The target is a DUF7768 domain-containing protein from Eubacteriales.

Target sequence: MIYICSPYAGNTEDNTAFARQACGYAIRQGAVPLAPHLLYPQILNDSVPEEREIGIRLGLDILERCEELWICGDRMSAGMKRETAYAKARGIPVRRIPVCEIMGNQTVQELGKGIREGLETSQSHQKNVQLGM

Starting nanobody, numbered sequentially rather than by an antibody scheme: QVQLVESGGGLVQAGGSLRLSCAASGSTITTYDMGWYRQAPGKQRELVAVIYANIVIDYADSVEGRSTISSDNAKNTVYLQLSSLKPEDTAVYYCNANDAKRLNYLGRKHYWGQGTQVTVSS

Modelled complex:
């Protein structure tokens, strides 16, 4: 299992969409991605101190069970710094995955171009939404 | 199982500094999330700072940049350095230990000290 480390706070809509793309990248690499920030903000309120504490502990417990942490994208939020610090202290391998690998030019080209657009994305690019939340 | 004793509180003028200490016994602090909380009269207890799993630190916004939580694992003691103190920092400060490795987060045991009074005069 691979821990997906990416931003959440701030522009949550854009950050959530990016996290889904990072999970898609991990699946294409043959990994099993875990992104707690795609799940727990739907259940826990970070503005409630006790729920924030629970959310942090849940994330660290999941990370402890992961084989690697992937720093996804070019930004490092406060939450990402905490997770990365934990991984390093626990001897969990840390890898950075740049935005260009996550977004992939071929995927955009397949979705938006020519006579083969729907077919080149394995005819299921819209169906990937059914695997989400 | 773990016992916690706070010290280092007192009366200080605004802009001053204090170092709070939390001596633990009965268990090793490295097995807990160790933290400092405070409660002003008539208010609910609030987080000040916490060390999760002896590694990851989080601060309340109200003390960010004015506080430092640290541990001395050999002395089994956690510290809270407060600086640039304001009258609104006046409270009883409590040390807390919470089980860092339990999967049952709702049933996790909190251990509290007796508290130490910090009073900041204007």
């Amino acid at each position: 299992m691979i821990y997906i480390c990416s931003p959440y706070a701030g522009n949550t809509e854009d950050n959530t969409a990016f996290a889904r793309q990072a999970c898609g990248y991990a699946i294409r690499q043959g990994a099993v991605p875990l992104a707690p920030h795609l799940l727990y903000p739907q259940i826990l309120n970070d503005s409630v101190p006790e729920e924030r504490e629970i959310g942090i502990r849940l994330g660290l417990d999941i990370l402890e069970r992961c084989e690697e942490l992937w720093i996804c994208g070019d930004r490092m939020s406060a939450g990402m710094k905490r997770e990365t610090a934990y991984a390093k202290a626990r001897g969990i391998p840390v890898r950075r995955i740049p935005v260009c690998e996550i977004m992939g030019n071929q995927t955009v080209q397949e979705l938006g171009k020519g006579i083969r657009e729907g077919l080149e994305t394995s005819q299921s690019h819209q169906k990937n939404v059914q695997l989400g939340m | 199982q773990v016992q916690l004793v706070e010290s280092g509180g007192g009366l200080v003028q605004a802009g001053g500094s204090l170092r709070l200490s939390c001596a633990a016994s009965g268990s090793t602090i490295t097995t807990y999330d160790m933290g400092w909380y405070r409660q002003a009269p008539g208010k609910q207890r609030e987080l000040v700072a916490v060390i999760y799993a002896n590694i990851v630190i989080d601060y309340a916004d109200s003390v960010e940049g004015r506080s430092t939580i640290s541990s001395d694992n050999a002395k089994n003691t956690v510290y809270l350095q407060l600086s640039s103190l304001k009258p609104e920092d006046t409270a009883v400060y409590y040390c807390n230990a919470n089980d860092a490795k339990r999967l049952n987060y709702l049933g996790r045991k909190h251990y509290w000290g007796q508290g130490t009074q910090v009073t900041v005069s204007s």

All structures and changes in binding described here are computed predictions, and none is confirmed by measurement.

## Trial 1: positions 33 and 105

What does D33T + Y105H, spanning CDR1 and CDR3, do to the starting nanobody?

It is predicted to impair binding severely, so the starting design remains the parent sequence, the one that the next trial builds on. Binder D33 forms a salt bridge with target R57, while binder Y105 rests against target R57 and L58 and hydrogen bonds to target D61. Threonine lacks the charge and histidine has less reach. The variant cannot be placed reliably, and either substitution could be responsible.

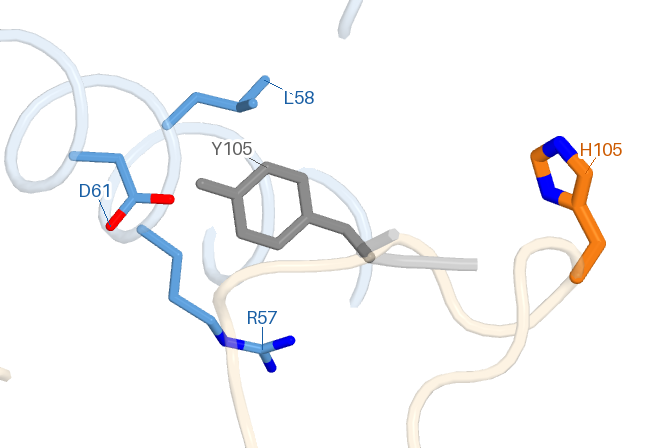
Y105H overlaid on the parent's pose, with the old side chain in gray, the new one in orange and target R57, L58 and D61 in blue. Throughout, dashed lines are the polar contacts of just the one model drawn; the discussion ignores those that don't recur across predictions.

## Trial 2: position 107

How does G107E in CDR3 fare?

The modelled interface improves, and this variant becomes the parent sequence. Neither glycine nor glutamate keeps a lasting contact with the target, but other residues shift. Binder R108 gains a salt bridge with target D61 as binder Y105 loses its hydrogen bond there. Binder Y37 settles against target E53, and binder Y52 trades target E53 for L60. Replacing a flexible glycine may help indirectly, by altering the loop's shape.

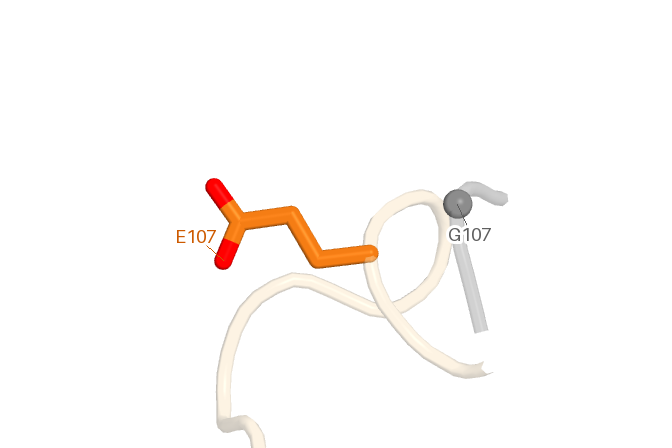
G107E, with the old binder overlaid on the new pose and no target residue close enough to draw.

## Trial 3: positions 33 and 58

What happens when D33Q + D58S neutralizes aspartates in CDR1 and CDR2?

The variant scores far below the parent sequence and is dropped. In the parent, binder D33 pairs with target R57, and binder D58 forms salt bridges with target R52 and R82 while touching I56. Glutamine and serine can hydrogen bond but cannot offset an arginine's charge, which may be why no dependable binding mode emerges.

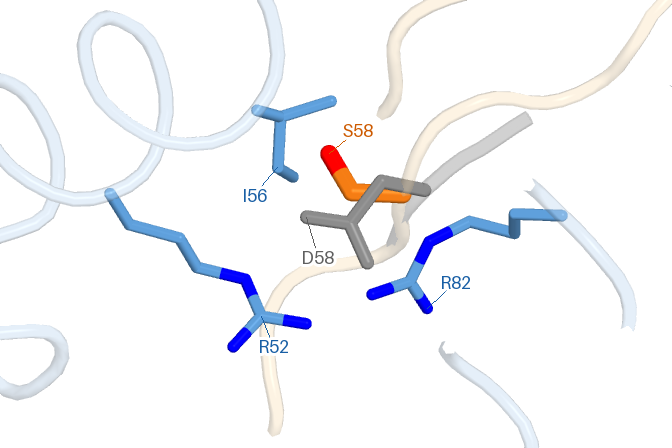
D58S overlaid on the parent's pose, beside target R52, I56 and R82.

## Trial 4: positions 52 and 100

What comes of making CDR2 and CDR3 more hydrophobic with Y52F + A100V?

The pair is predicted to stabilize the complex, and both substitutions are kept. Binder Y52 lies against target I56 and L60, and F52 extends that contact to target E53 and R57. Binder A100 only grazes target R57, whereas valine sits against it.

Elsewhere, binder L47, V50 and D58 gain packing with target P49, E53 and R52, respectively, while binder Y37 loses its packing with E53. Charged side chains have nonpolar stems, and covering them more closely could explain the gain, though neither substitution is tested alone.

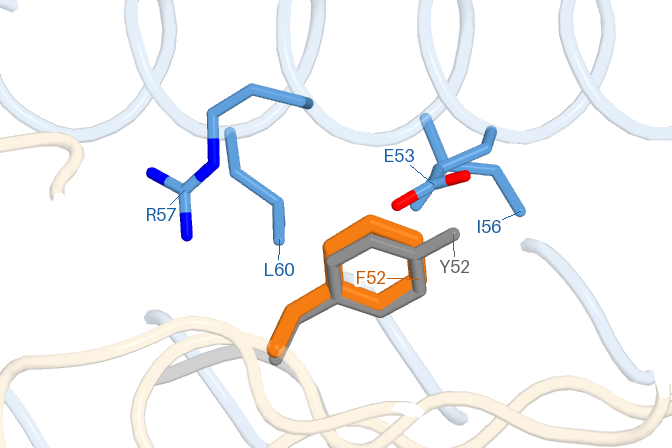
Y52F among target E53, I56, R57 and L60.

## Trial 5: positions 105 and 108

How does the complex respond to Y105F + R108N in CDR3?

The modelled interface deteriorates sharply, and the parent sequence stands. In this parent, binder Y105 again hydrogen bonds to target D61, and binder R108 forms a salt bridge with the same aspartate, despite lying near the positive target R57. F105 retains the ring's contact with target L58 but has no hydroxyl to donate, and N108 finds no stable partner. Binder L47 and V50 also lose their packing with target P49 and E53. Giving up target D61 plausibly costs more than relieving the repulsion saves.

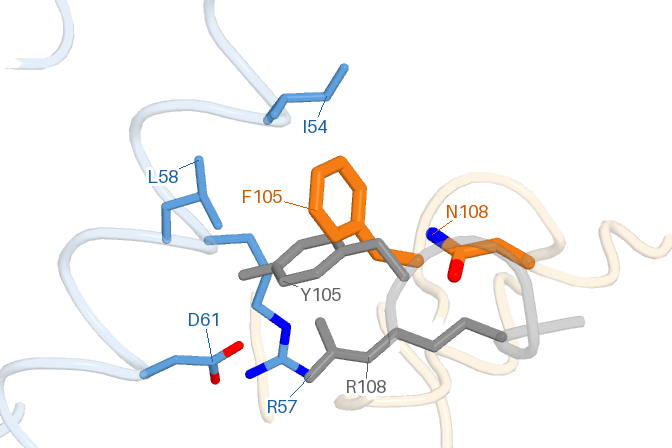
Y105F + R108N with target I54, R57, L58 and D61.

## Trial 6: position 103

What is the effect of placing an acid in CDR3 with L103D?

By the model, the nanobody is much less likely to bind, so leucine stays. Binder L103 only brushes target R65, yet the aspartate variant has no well-defined placement. So faint a contact does not explain the size of the loss, but a nearby arginine is evidently no guarantee that an acid will fit.

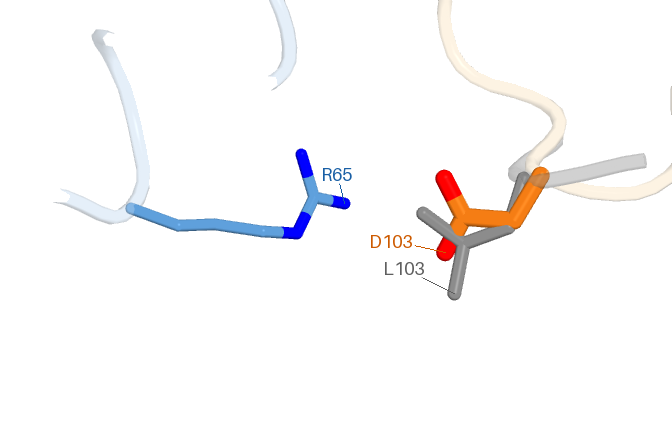
L103D overlaid on the parent's pose, near target R65.

## Trial 7: position 33

What does the single CDR1 substitution D33S do?

It is predicted to destabilize the complex greatly and is discarded. Serine cannot reproduce the salt bridge from binder D33 to target R57, and the nanobody's position becomes uncertain. Since nothing else changes, this trial isolates the importance of D33 and suggests that its removal contributes to the losses in trials 1 and 3.

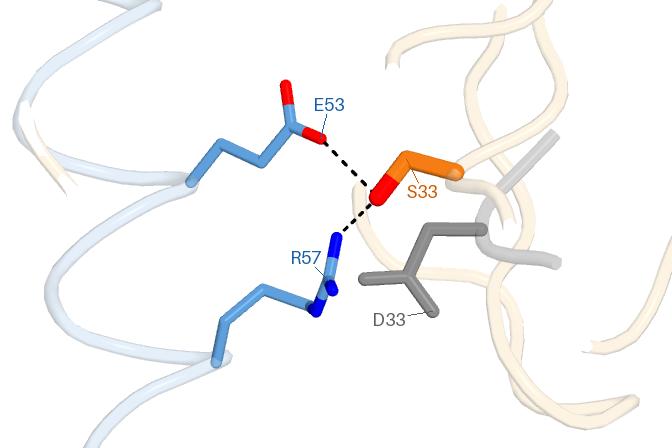
D33S beside target E53 and R57.

## Trial 8: positions 33 and 108

What if the charges stay and the shapes change, as in D33E + R108K?

Predicted binding is heavily impaired, and neither substitution is kept. The parent's salt bridges join binder D33 to target R57 and binder R108 to target D61, but the variant yields no trustworthy arrangement to compare. Glutamate is longer than aspartate, and lysine lacks arginine's broad, flat head. Geometry therefore seems to matter alongside charge at one or both positions.

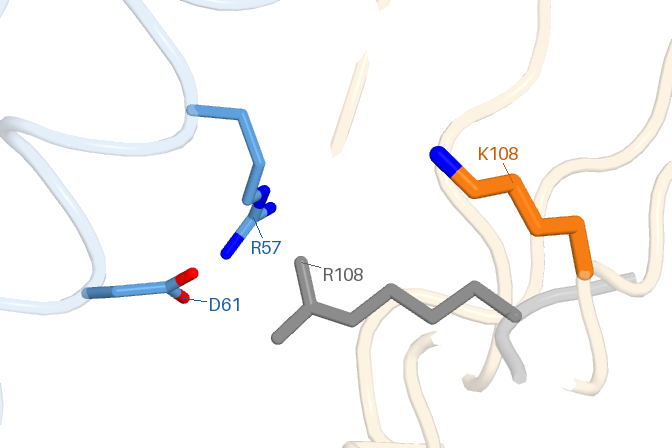
R108K overlaid on the parent's pose, with target R57 and D61.

## Trial 9: position 100

How does a polar side chain in CDR3, introduced by V100Q, compare with valine?

It scores below the parent sequence, which keeps V100. Glutamine exchanges valine's packing against target R57 for a hydrogen bond to it. Binder Y105 picks up contact with target I54, but binder L47 and V50 no longer lie against target P49 and E53. The new hydrogen bond, which must compete with water, may be worth less than the lost packing.

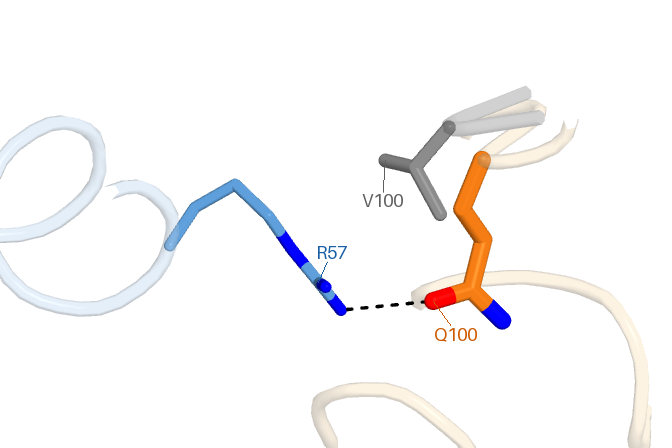
V100Q next to target R57.

## Trial 10: proline at position 100

And what of V100P, which keeps this position nonpolar?

Proline is predicted to impair binding and is set aside. It lies against target R57 as valine does, so the contacts do not explain the difference. Its ring may restrict the CDR3 backbone unfavorably. Together with V100Q, this suggests a preference for nonpolar packing on an ordinary backbone.

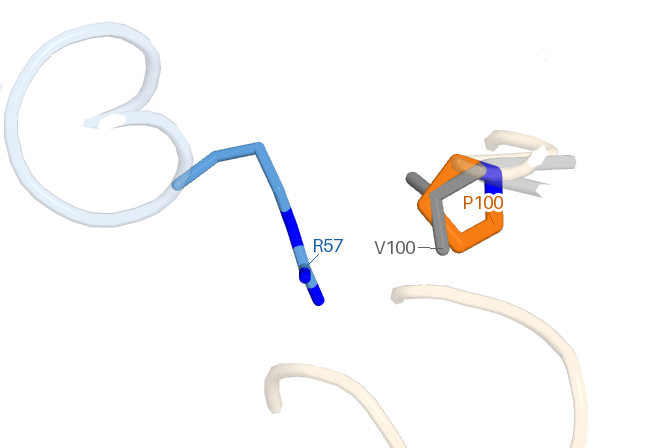
V100P next to target R57.

## Trial 11: position 55

What follows when I55L swaps a CDR2 isoleucine for its isomer?

The modelled interface deteriorates, so isoleucine remains. Binder I55 nestles against Y86, A89 and R90 on a target helix, while leucine reaches only A89. Binder D58 also loses its packing with target R52. The isomers are the same size, so the fit probably depends on where the side chain branches.

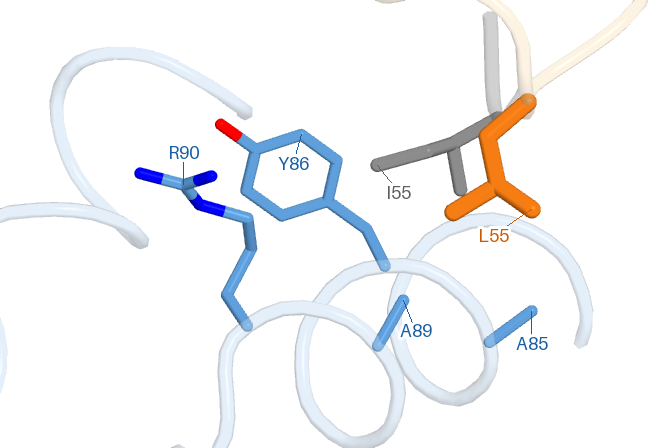
I55L facing target A85, Y86, A89 and R90.

## Trial 12: serine at position 55

How does the same site take the small, polar replacement I55S?

This variant scores far below the parent sequence and goes no further. In place of isoleucine's spread across target Y86, A89 and R90, serine makes only a glancing contact with Y86. The loss is larger than with leucine, consistent with a patch that needs hydrophobic bulk as well as a matching shape.

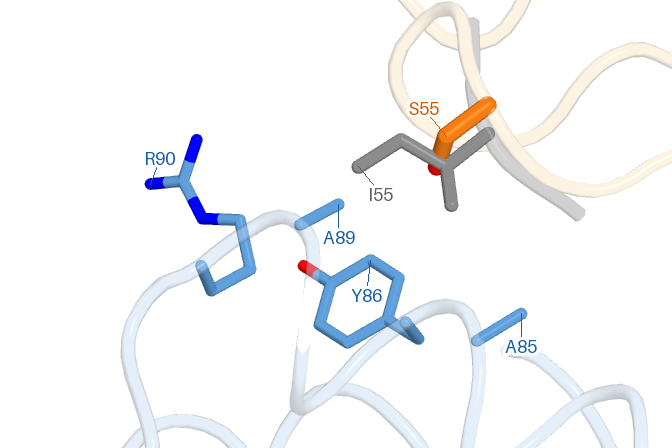
I55S facing target A85, Y86, A89 and R90.

## Trial 13: position 53

What does adding a hydroxyl to CDR2 through A53S change?

It is predicted to improve binding, and S53 joins the parent sequence. Alanine scarcely reaches target R57, whereas serine hydrogen bonds to it. Giving this arginine another polar partner with little added bulk appears to outweigh the loss of packing between binder V50 and target E53.

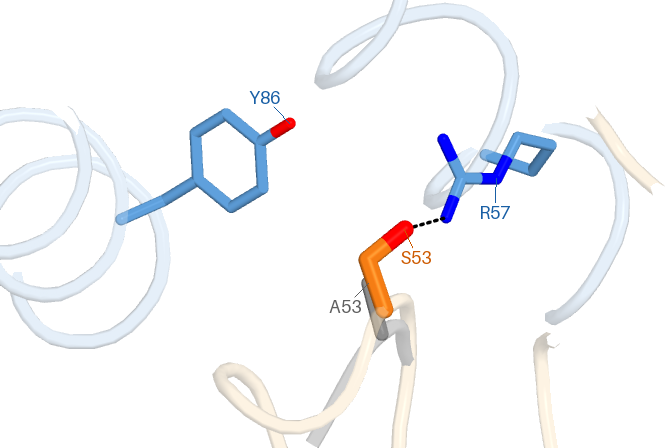
A53S with target R57 and Y86.

## Trial 14: positions 98, 101 and 102

Where does the CDR3 combination N98L + K101G + R102S lead?

The nanobody is more likely to bind, by the model, and all three substitutions are carried forward. None of these positions holds a persistent target contact before or after. However, binder V50 regains its packing with target E53, and binder Y105 gains a hydrogen bond to target R65. A reshaped loop could be responsible, as could less positive charge near an arginine-rich surface, but the individual contributions cannot be separated.

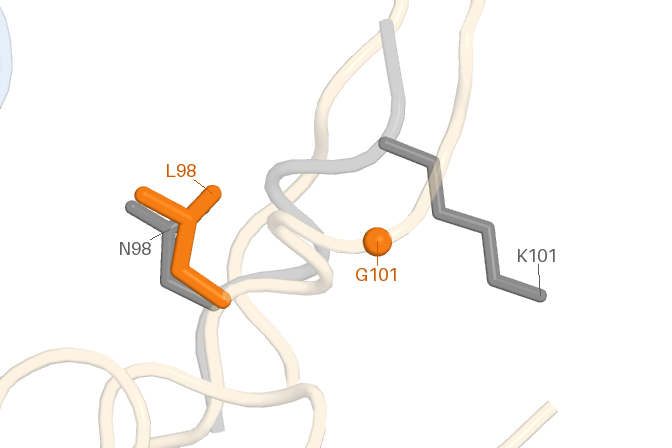
N98L + K101G, with no target residue near enough to draw.

## Trial 15: positions 100, 105 and 108

What results from V100N + Y105S + R108E, also in CDR3?

The combination is predicted to destabilize the complex severely and is rejected. In the parent, binder V100 rests on target R57, binder Y105 lies against target R65 and hydrogen bonds to it, and binder R108 pairs with target D61. The variant has no reliable placement. Lost packing may contribute, and although E108 could attract target R57, it could also repel target D61.

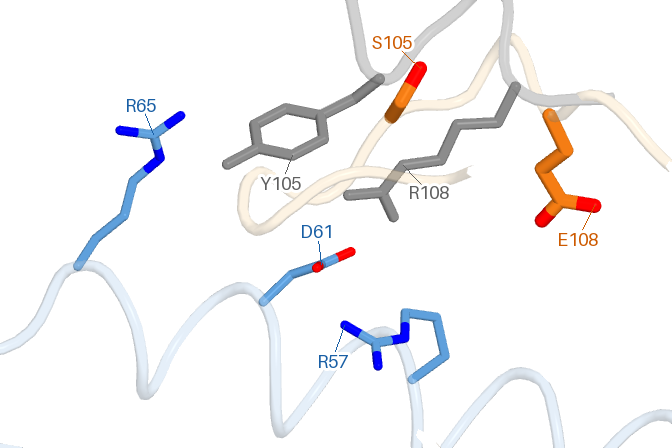
Y105S + R108E overlaid on the parent's pose, with target R57, D61 and R65.

## Trial 16: position 59

How does Y59I in CDR2 affect the design?

It scores far below the parent sequence, so tyrosine is retained. Binder Y59 has only a marginal contact with target R52, yet the isoleucine variant cannot be positioned with confidence. The contacts leave this unexplained, though the tyrosine might support the strand that carries neighboring binder D58.

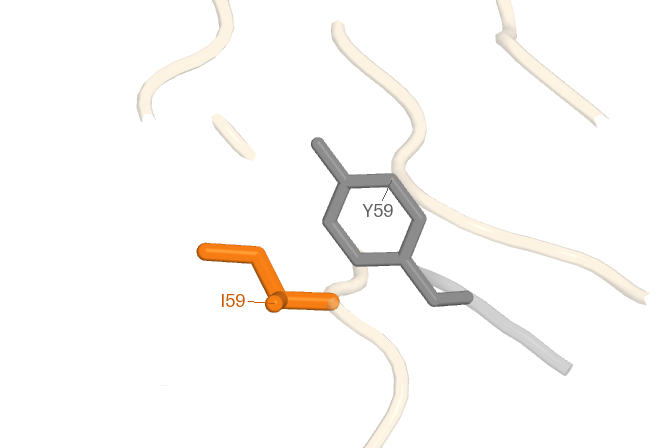
Y59I, with no target residue within drawing range.

## Trial 17: proline at position 53

What happens with S53P in CDR2?

The model makes binding far less likely, and serine stays. Proline lacks the hydroxyl that links binder S53 to target R57, and no convincing complex emerges. Alanine also lacks that hydroxyl yet supports a modelled complex, so proline probably does additional harm by constraining the loop's backbone.

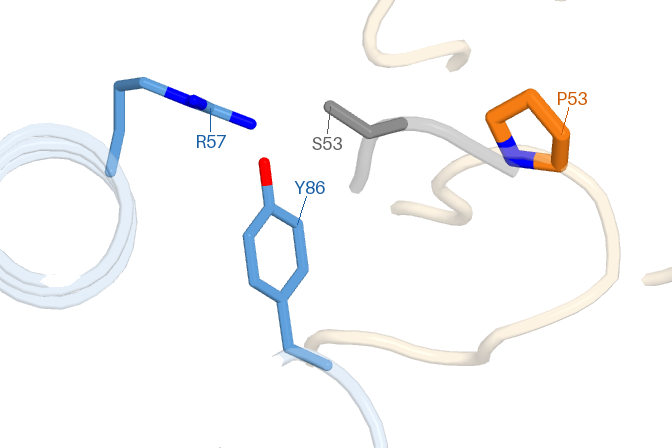
S53P overlaid on the parent's pose, beside target R57 and Y86.

## Trial 18: position 56

What is the result of shortening a CDR2 side chain with V56A?

The substitution is predicted to impair binding and is not adopted. Binder V56 touches target R82 and Y86, while alanine keeps only R82. Binder L103 gains packing with target R65, but binder Y105 loses its hydrogen bond there, and binder L47 loses a backbone hydrogen bond to target E50. Valine's extra bulk may help seat the wider interface.

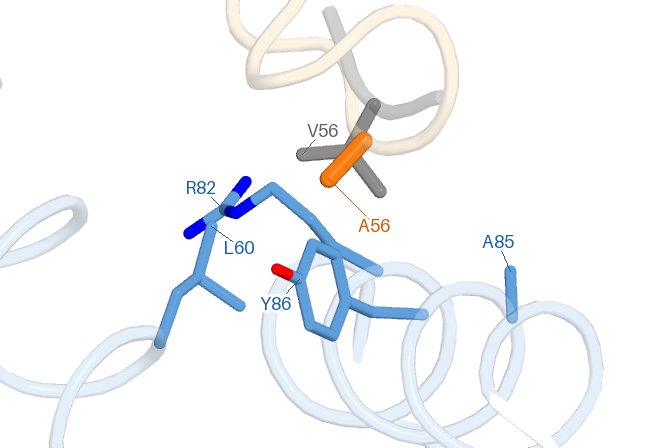
V56A among target L60, R82, A85 and Y86.

## The resulting design

Which design comes out best overall?

The design from trial 14 does, scoring far above the start with a confidently predicted interface. It carries Y52F + A53S + N98L + A100V + K101G + R102S + G107E.

Final sequence: QVQLVESGGGLVQAGGSLRLSCAASGSTITTYDMGWYRQAPGKQRELVAVIFSNIVIDYADSVEGRSTISSDNAKNTVYLQLSSLKPEDTAVYYCNALDVGSLNYLERKHYWGQGTQVTVSS

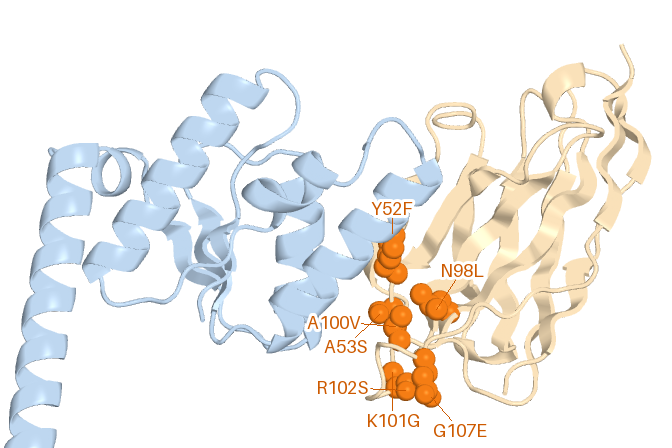
The whole final complex, with the target in pale blue, the binder in pale orange and side chains that differ from the start as orange spheres.

What does this target want from a binder?

The predictions favor precisely placed acids facing the arginines on its helices. Target R57 is central, meeting a salt bridge from binder D33, a hydrogen bond from the small S53, and nonpolar packing from F52 and V100. Binder D58 pairs with target R52 and R82. On the CDR3 side, the favored design keeps an arginine at 108 for target D61 and a tyrosine at 105 for target R65.

They also favor closely fitting hydrophobic side chains in CDR2: an aromatic ring at 52 over target I56 and L60, isoleucine at 55 against target Y86, A89 and R90, and valine at 56 against target R82 and Y86. Framework contacts, untested by substitution, round out the modelled interface, including binder Y37 with target E53, binder L47 with target P49, E50 and E53, and binder D61 with target R52.

The models argue against removing the salt bridges, assuming that residues of like charge are interchangeable, shrinking 55 or 56, and putting proline at 53 or 100. Positions with little direct contact also need care: substitutions in CDR3 away from the target can improve predicted binding, but L103D and Y59I are both changes to avoid.